# A nanobody against a DUF2703 protein, swap by swap

The starting design is a 116-residue nanobody that sits across the loops, a strand and part of a helix of its target, a DUF2703 domain-containing protein from the Terrabacteria group. All structures and binding effects here are computed, not measured.

Target: MEITFLYFEDCPSHEEALDRLREVLQEEGIESSIEMIRVETVEQAQDHCFVGSPTILVDGQDIISPSAGTRYGLACRVYALEDGRISPLPSREMIRRALRSALDHAHE

Starting nanobody: QLQLVESGGGLVQAGGSLRLSCTASGSVELPGWFRQGPGKEREFVAVIFTVDGSTYYVDSVKGRFTISRDNAKNTLYLQMNSLKSEDTAVYYCAAIGKRDLDAMYWGKGTRVTVSS

Folding the sequences together gives this model.
């Protein structure tokens, strides 16, 4: 399992999102290193298909699929929670579901 | 205790324009607008990040509504152009406080009615 954490330093919440990711990894018993990518330029954002900070990839797949037509750039990202709220970082459940899904594919 | 106060609602003809304002009593993250139409659930309309001005809109308002912020006045705006009857709703200002990213704060709402 490969985990990548992409962020833009000027956006809020990436430190808390990283803490959540680490906590969920520990809860799930997953011993994976996190590849940290600091996105600093528009060119880097385009090279990484970066839709906004923070972004978490599990085996190259975004834990929440971006909307069609989402542009790449140095931007902050929103996550739509199931209770109708908008959050600047993914919930623990969003992270957990993505990690569990990746584990299921690894066993196939 | 974060407080959000909306203003600018009213009655407007279809095709018209209206500008909503929301003043926050303290520092906020991700200030934005939600709306609840008659007999509908509350839905997201638009948000803006205070740090970089990134904006996000629901598809039904893209190209017609513009969210903006005056940081010096701690005031959020929603410019609504080309209004349609389906835009009729109570519009709520909402935000996340800087100290608790899991807490969302809501205004009392301002009513917008679009007549044909």

Numbering runs sequentially along each chain, with no antibody scheme. The binder's F49 lies among target P12, C76, R77, V78 and P88, while its L30, F34, F44 and M104 gather around target I86. Binder Y56 and D102 supply polar links.

Each variant is made from the template, the best design so far, and compared with it. Swaps always name binder residues.

## The hydrophobic center and its edges

The first variant combines F49A, which removes that central ring, with S54T, at a serine that grazes target A75 and C76. What is the net effect on binding?

Prediction: a net loss. The variant cannot be placed reliably on the target. Losing a large, well-surrounded ring is a plausible cause, but the two swaps are not tested separately.

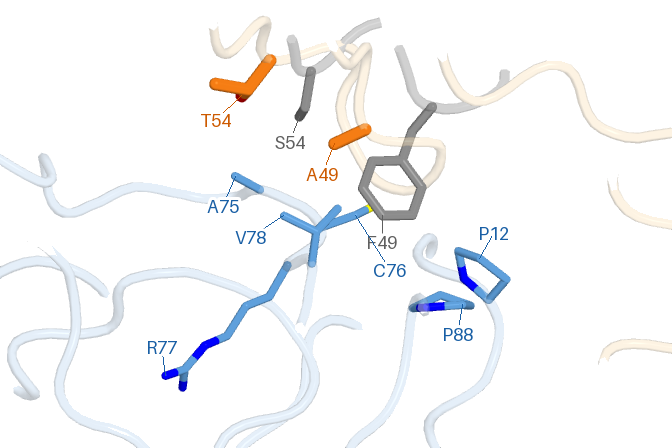
F49A and S54T laid onto the template's pose, with old side chains in gray, new ones in orange, and target residues, including P12, V78 and P88, in blue. Here and below, any dashes link polar atoms that lie close in one sampled model; the description keeps to bonds found in a majority of the models.

Binder D102 forms a salt bridge with target R20 and a backbone hydrogen bond to target R85. Does D102Y favor binding or disfavor it?

Prediction: it disfavors binding. No dependable bound arrangement emerges. Tyrosine lacks the negative charge that pairs with arginine, which may explain the loss.

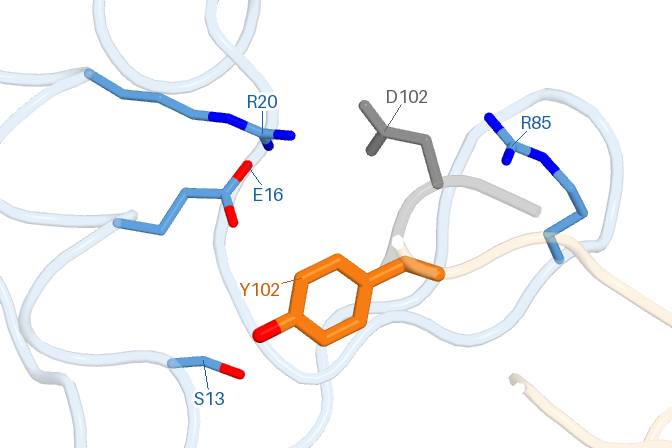
D102Y laid onto the template's pose, near target S13, E16, R20 and R85.

Binder L30 rests against target V78, I86 and S87. Might the L30M variant bind more poorly?

Prediction: yes, poorer binding is expected. Its position on the target is uncertain. Methionine is also hydrophobic, so leucine's compact, branched shape may be what matters.

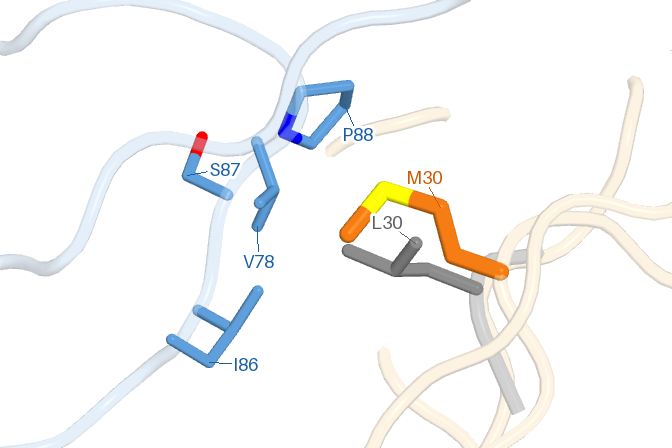
L30M beside target V78, I86, S87 and P88.

L30Q makes the same position polar, and comes with D52T, at an aspartate that skims target C11, L74, A75 and C76. What does the pair do to binding overall?

Prediction: a net loss. Again the complex is too uncertain to read. A preference for leucine would fit both swaps at position 30, though D52T could contribute here.

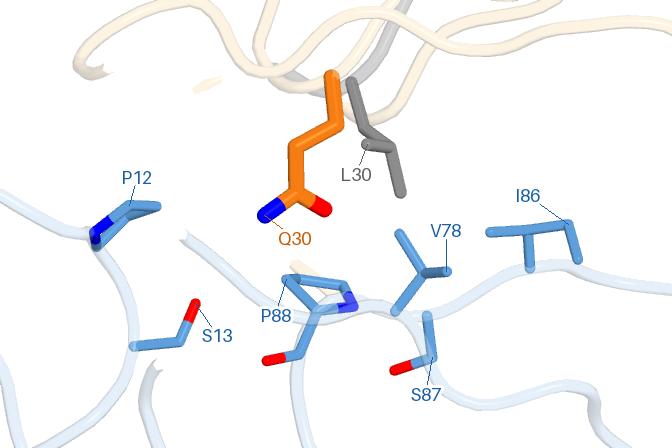
L30Q laid onto the template's pose, with target residues including V78, I86, S87 and P88.

Next door, binder E29 makes only glancing contact with target P12. Does E29Y favor binding or disfavor it?

Prediction: it strongly favors binding, and the variant becomes the template. The tyrosine lies against target P12 and P88. Aromatic faces pair well with proline rings, which probably suits this patch better than a charged glutamate. Elsewhere, binder V47 gains contact with target I86, while binder L30 and F49 lose target V78 and P12, respectively.

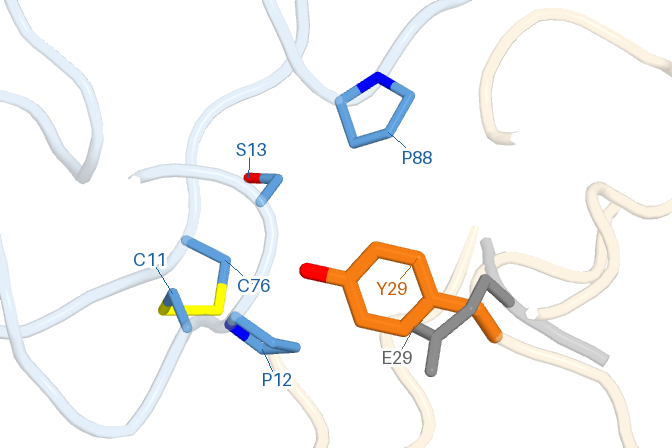
E29Y among target C11, P12, S13, C76 and P88.

## The target's C76 loop and R85 strand

Binder Y56 hydrogen-bonds to the backbone of target C76 and leans on target V78. Might the Y56E variant bind more poorly?

Prediction: yes, far poorer binding is expected. Glutamate still reaches target V78, and binder L30 gains contact with target I86, but the hydrogen bond is gone. Tyrosine's long ring probably holds its hydroxyl at the backbone in a way glutamate cannot imitate.

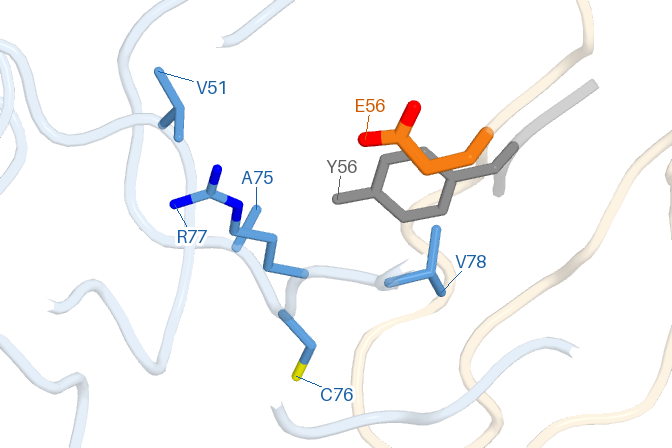
Y56E beside the target loop from A75 to V78.

Y56M puts a flexible, hydrophobic chain in place of that same tyrosine by target C76 and V78. What is the net effect on binding?

Prediction: a large net loss. There is no trustworthy structure to inspect, but methionine has neither ring nor hydroxyl, suggesting that hydrophobicity alone is not enough here.

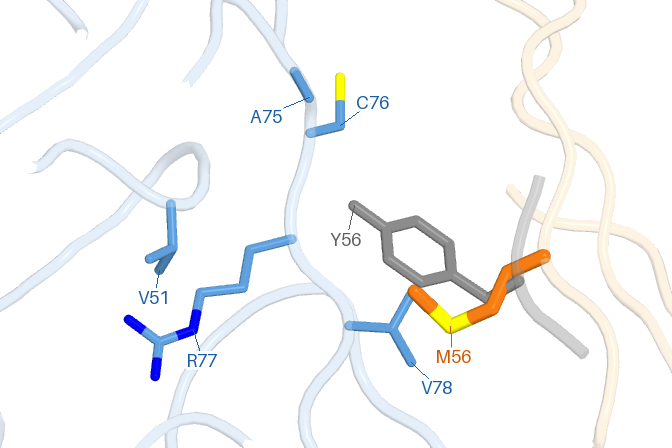
Y56M beside target A75, C76, R77 and V78.

Binder A103 has no lasting contact with the target, while its neighbor M104 lies against target R85. Do A103Y and M104L together favor binding or disfavor it?

Prediction: they disfavor it. The new tyrosine only brushes target I86, and the leucine finds no stable partner. Binder V51 gains target D10 and C76, but binder F34 loses target I86, and binder D102 loses both its salt bridge and its backbone hydrogen bond. The pair seems to shift the nanobody away from useful contacts.

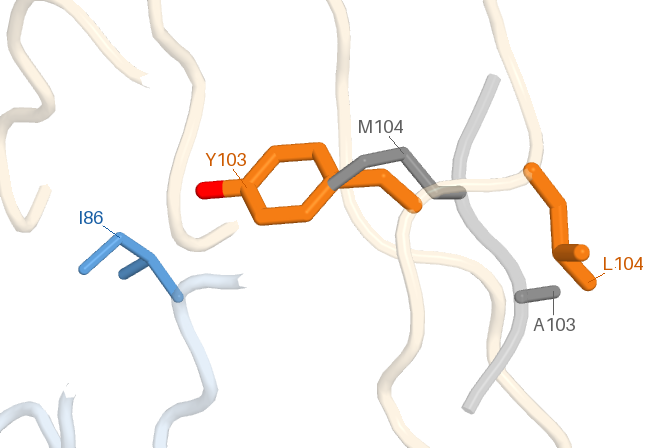
A103Y and M104L near target I86, with the old binder laid onto the new pose.

## The periphery and the target's helix

Binder P31 follows Y29 and L30 but does not itself hold on to the target. Might the P31E variant bind more poorly?

Prediction: no, it should bind better, and P31E joins the template. The glutamate makes no consistent contact either, although binder L30 regains target V78. Removing proline's backbone constraint may let the loop settle, but direct contacts do not explain the gain.

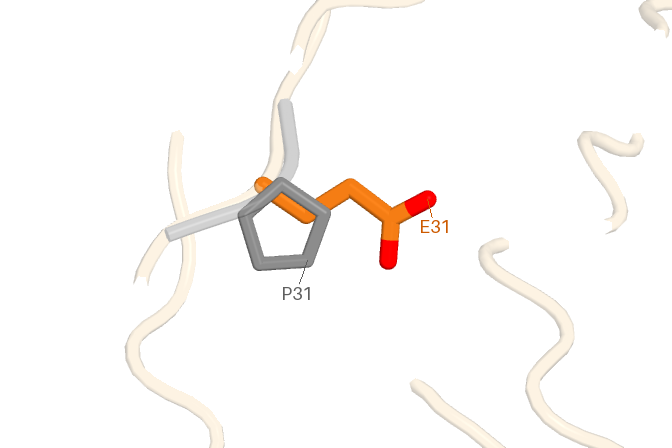
P31E, with no target residue close enough to be drawn.

I96V trims one carbon from a side chain that touches target P88. What is the net effect on binding?

Prediction: essentially none, so the template keeps isoleucine. Valine still meets target P88, and binder L30 and M104 pick up target I86. Either branched side chain appears adequate.

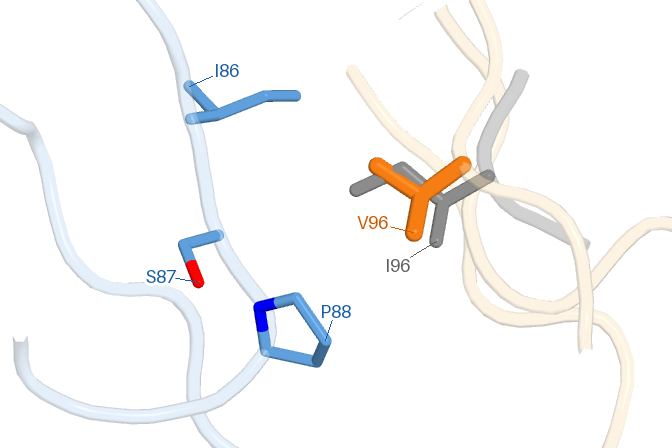
I96V next to target I86, S87 and P88.

In this template, binder D102 keeps its links to target R20 and R85, but also sits near the like charge of target E16. Does reversing its charge with D102K favor binding or disfavor it?

Prediction: it disfavors binding. Lysine forms a salt bridge with target E16 but gives up both original links. The new pairing apparently does not make up for them.

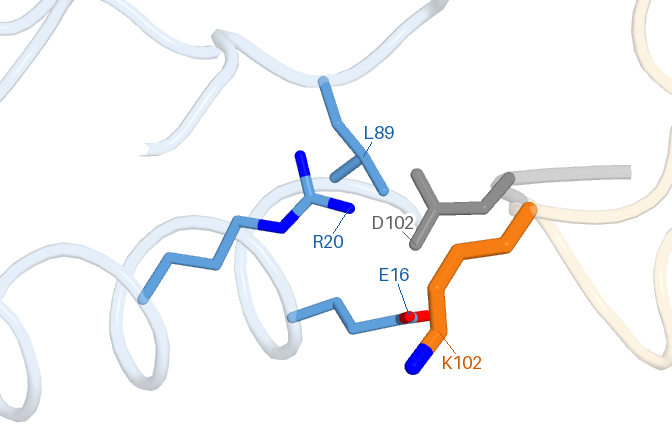
D102K with target E16, R20 and L89.

Binder V28 has no regular partner on the target, and V28T replaces one of its methyl groups with a hydroxyl. Might this variant bind more poorly?

Prediction: no, binding should be similar, and valine stays. Threonine does not engage the target either, which is probably why the added polarity matters so little.

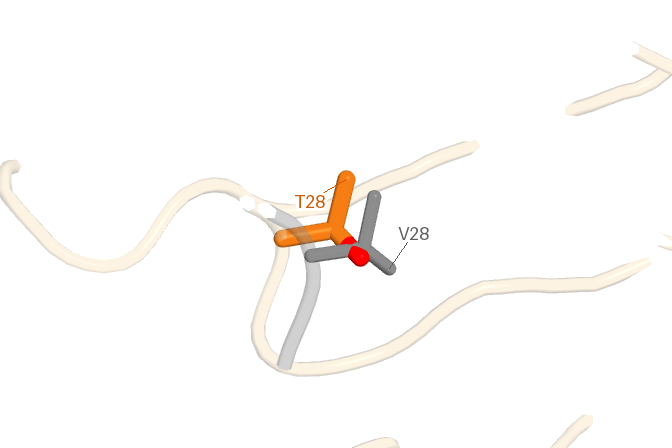
V28T, with no target residue near enough to show.

D102I puts a hydrophobic side chain where the aspartate links to target R20 and R85. What is the net effect on binding?

Prediction: a large net loss. Isoleucine only grazes target E16 and R20, and both links disappear. Together with the tyrosine and lysine variants, this suggests that the aspartate's interactions outweigh any repulsion from target E16.

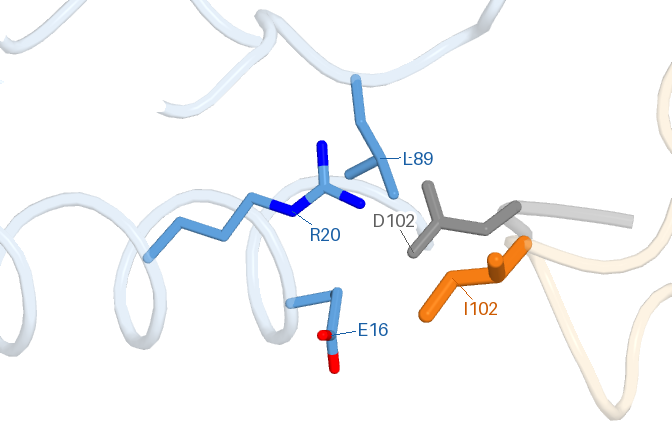
D102I with target E16, R20 and L89.

## Around target P12, C76 and R85

Neither G97 nor K98 of the binder keeps in contact with the target. Do G97T and K98L together favor binding or disfavor it?

Prediction: they favor it, and both enter the template. The leucine settles against target P12, while the threonine has no steady partner. Extra hydrophobic cover for the proline is a plausible reason, but replacing glycine might also stiffen the loop, so neither swap can take sole credit.

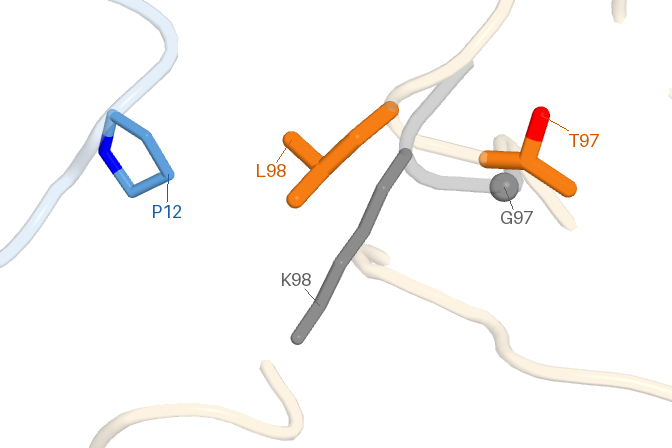
G97T and K98L near target P12.

Binder Y56 still bonds to the backbone of target C76 and touches target V78. Might the Y56I variant bind more poorly?

Prediction: yes, much poorer binding is expected. Isoleucine keeps target V78 but loses the hydrogen bond. Binder D52, which in this template also bonds to the backbone of target C76, lets go too, although binder M104 gains target I86. As with glutamate and methionine, the missing hydroxyl-bearing ring is the likely problem.

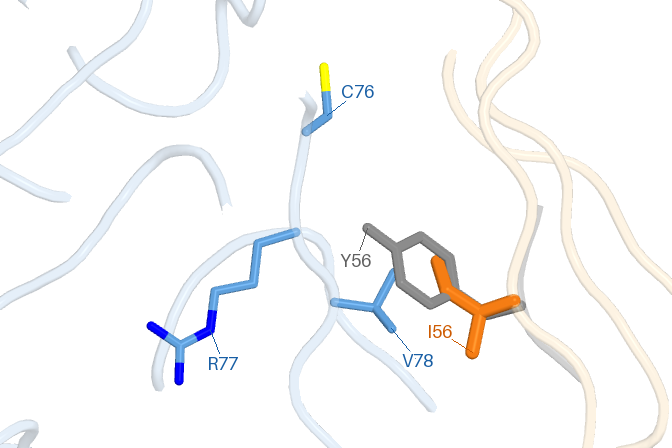
Y56I beside target C76, R77 and V78.

M104Q replaces the methionine lying against target R85 with a polar side chain of similar length. What is the net effect on binding?

Prediction: little or none, and the template keeps methionine. Glutamine preserves the contact, binder L30 gains target I86, and binder D102 is no longer close to target E16. Reach may matter more than hydrophobicity at this position.

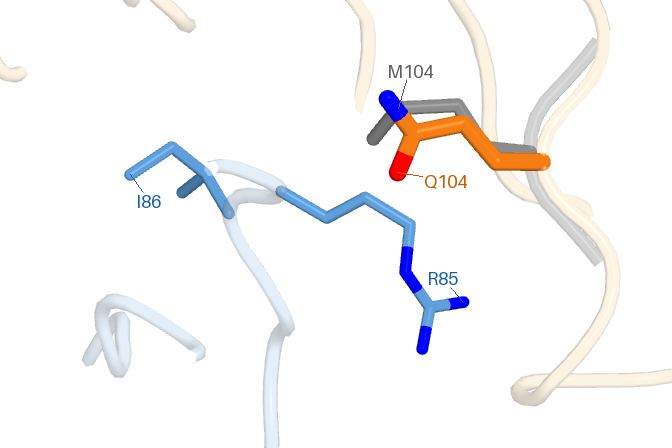
M104Q alongside target R85 and I86.

Binder Y29 now covers target P12, S13 and P88, and binder D52 hydrogen-bonds to the backbone of target C76. Do Y29G and D52S together favor binding or disfavor it?

Prediction: they disfavor it. Glycine keeps none of the ring's contacts, and the new serine only skims target F8, D10 and C76. Binder S54 takes over a hydrogen bond to the backbone of target C76, and binder F49 regains target P12, but binder L30 loses target V78. The result fits the predicted value of tyrosine at position 29, though D52S may share responsibility.

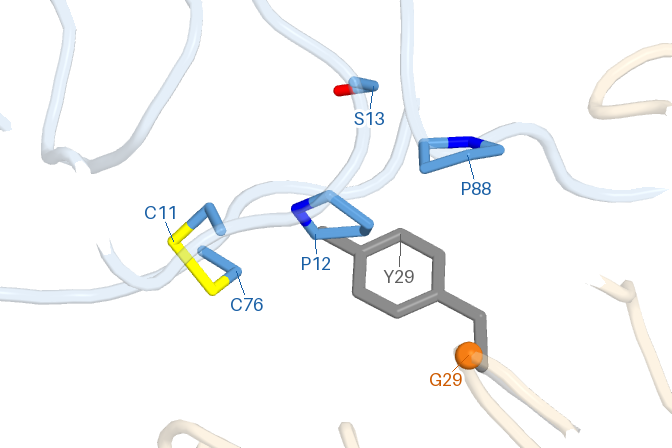
Y29G among target C11, P12, S13, C76 and P88.

## The whole interface

The best design of the series carries E29Y, P31E, G97T and K98L. It is predicted to bind far better than the starting nanobody, and its interface is modelled with confidence.

Final nanobody: QLQLVESGGGLVQAGGSLRLSCTASGSVYLEGWFRQGPGKEREFVAVIFTVDGSTYYVDSVKGRFTISRDNAKNTLYLQMNSLKSEDTAVYYCAAITLRDLDAMYWGKGTRVTVSS

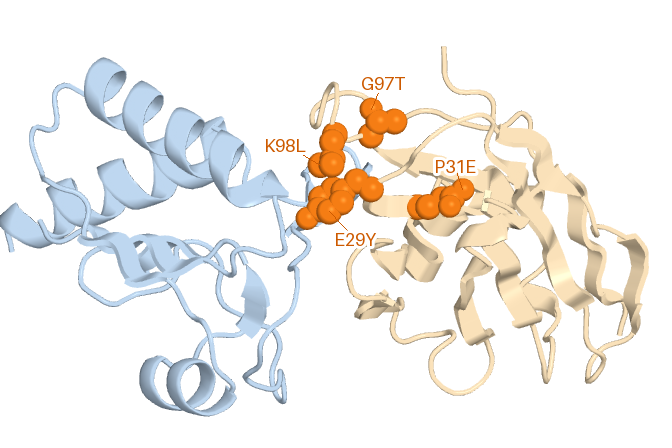
The final complex, with the target in pale blue, the binder in pale orange, and side chains that differ from the start as orange spheres.

The predictions favor a binder that covers this target's prolines and hydrophobic residues. That means a tyrosine at binder position 29 over target P12 and P88, and a leucine at 30 against target V78. The favored design also keeps binder F49 on the C76 loop, surrounds target I86 with binder F34, F44 and V47, and sets binder L98, accompanied by T97, against target P12. Just off the contact surface, glutamate is preferred to proline at binder position 31.

The polar links look especially demanding. The predictions favor tyrosine at binder position 56, to reach the backbone of target C76, and aspartate at 102, to engage target R20 and R85. There is more latitude at binder positions 28, 96 and 104, where threonine, valine and glutamine, respectively, make little predicted difference.

The swaps to avoid, on these predictions, are those that take the tyrosine from position 56, neutralize or reverse the charge at 102, or trade the branched leucine at 30 for a longer, more flexible chain. Removing the rings at 29 or 49 also looks risky, though that evidence comes partly from paired swaps.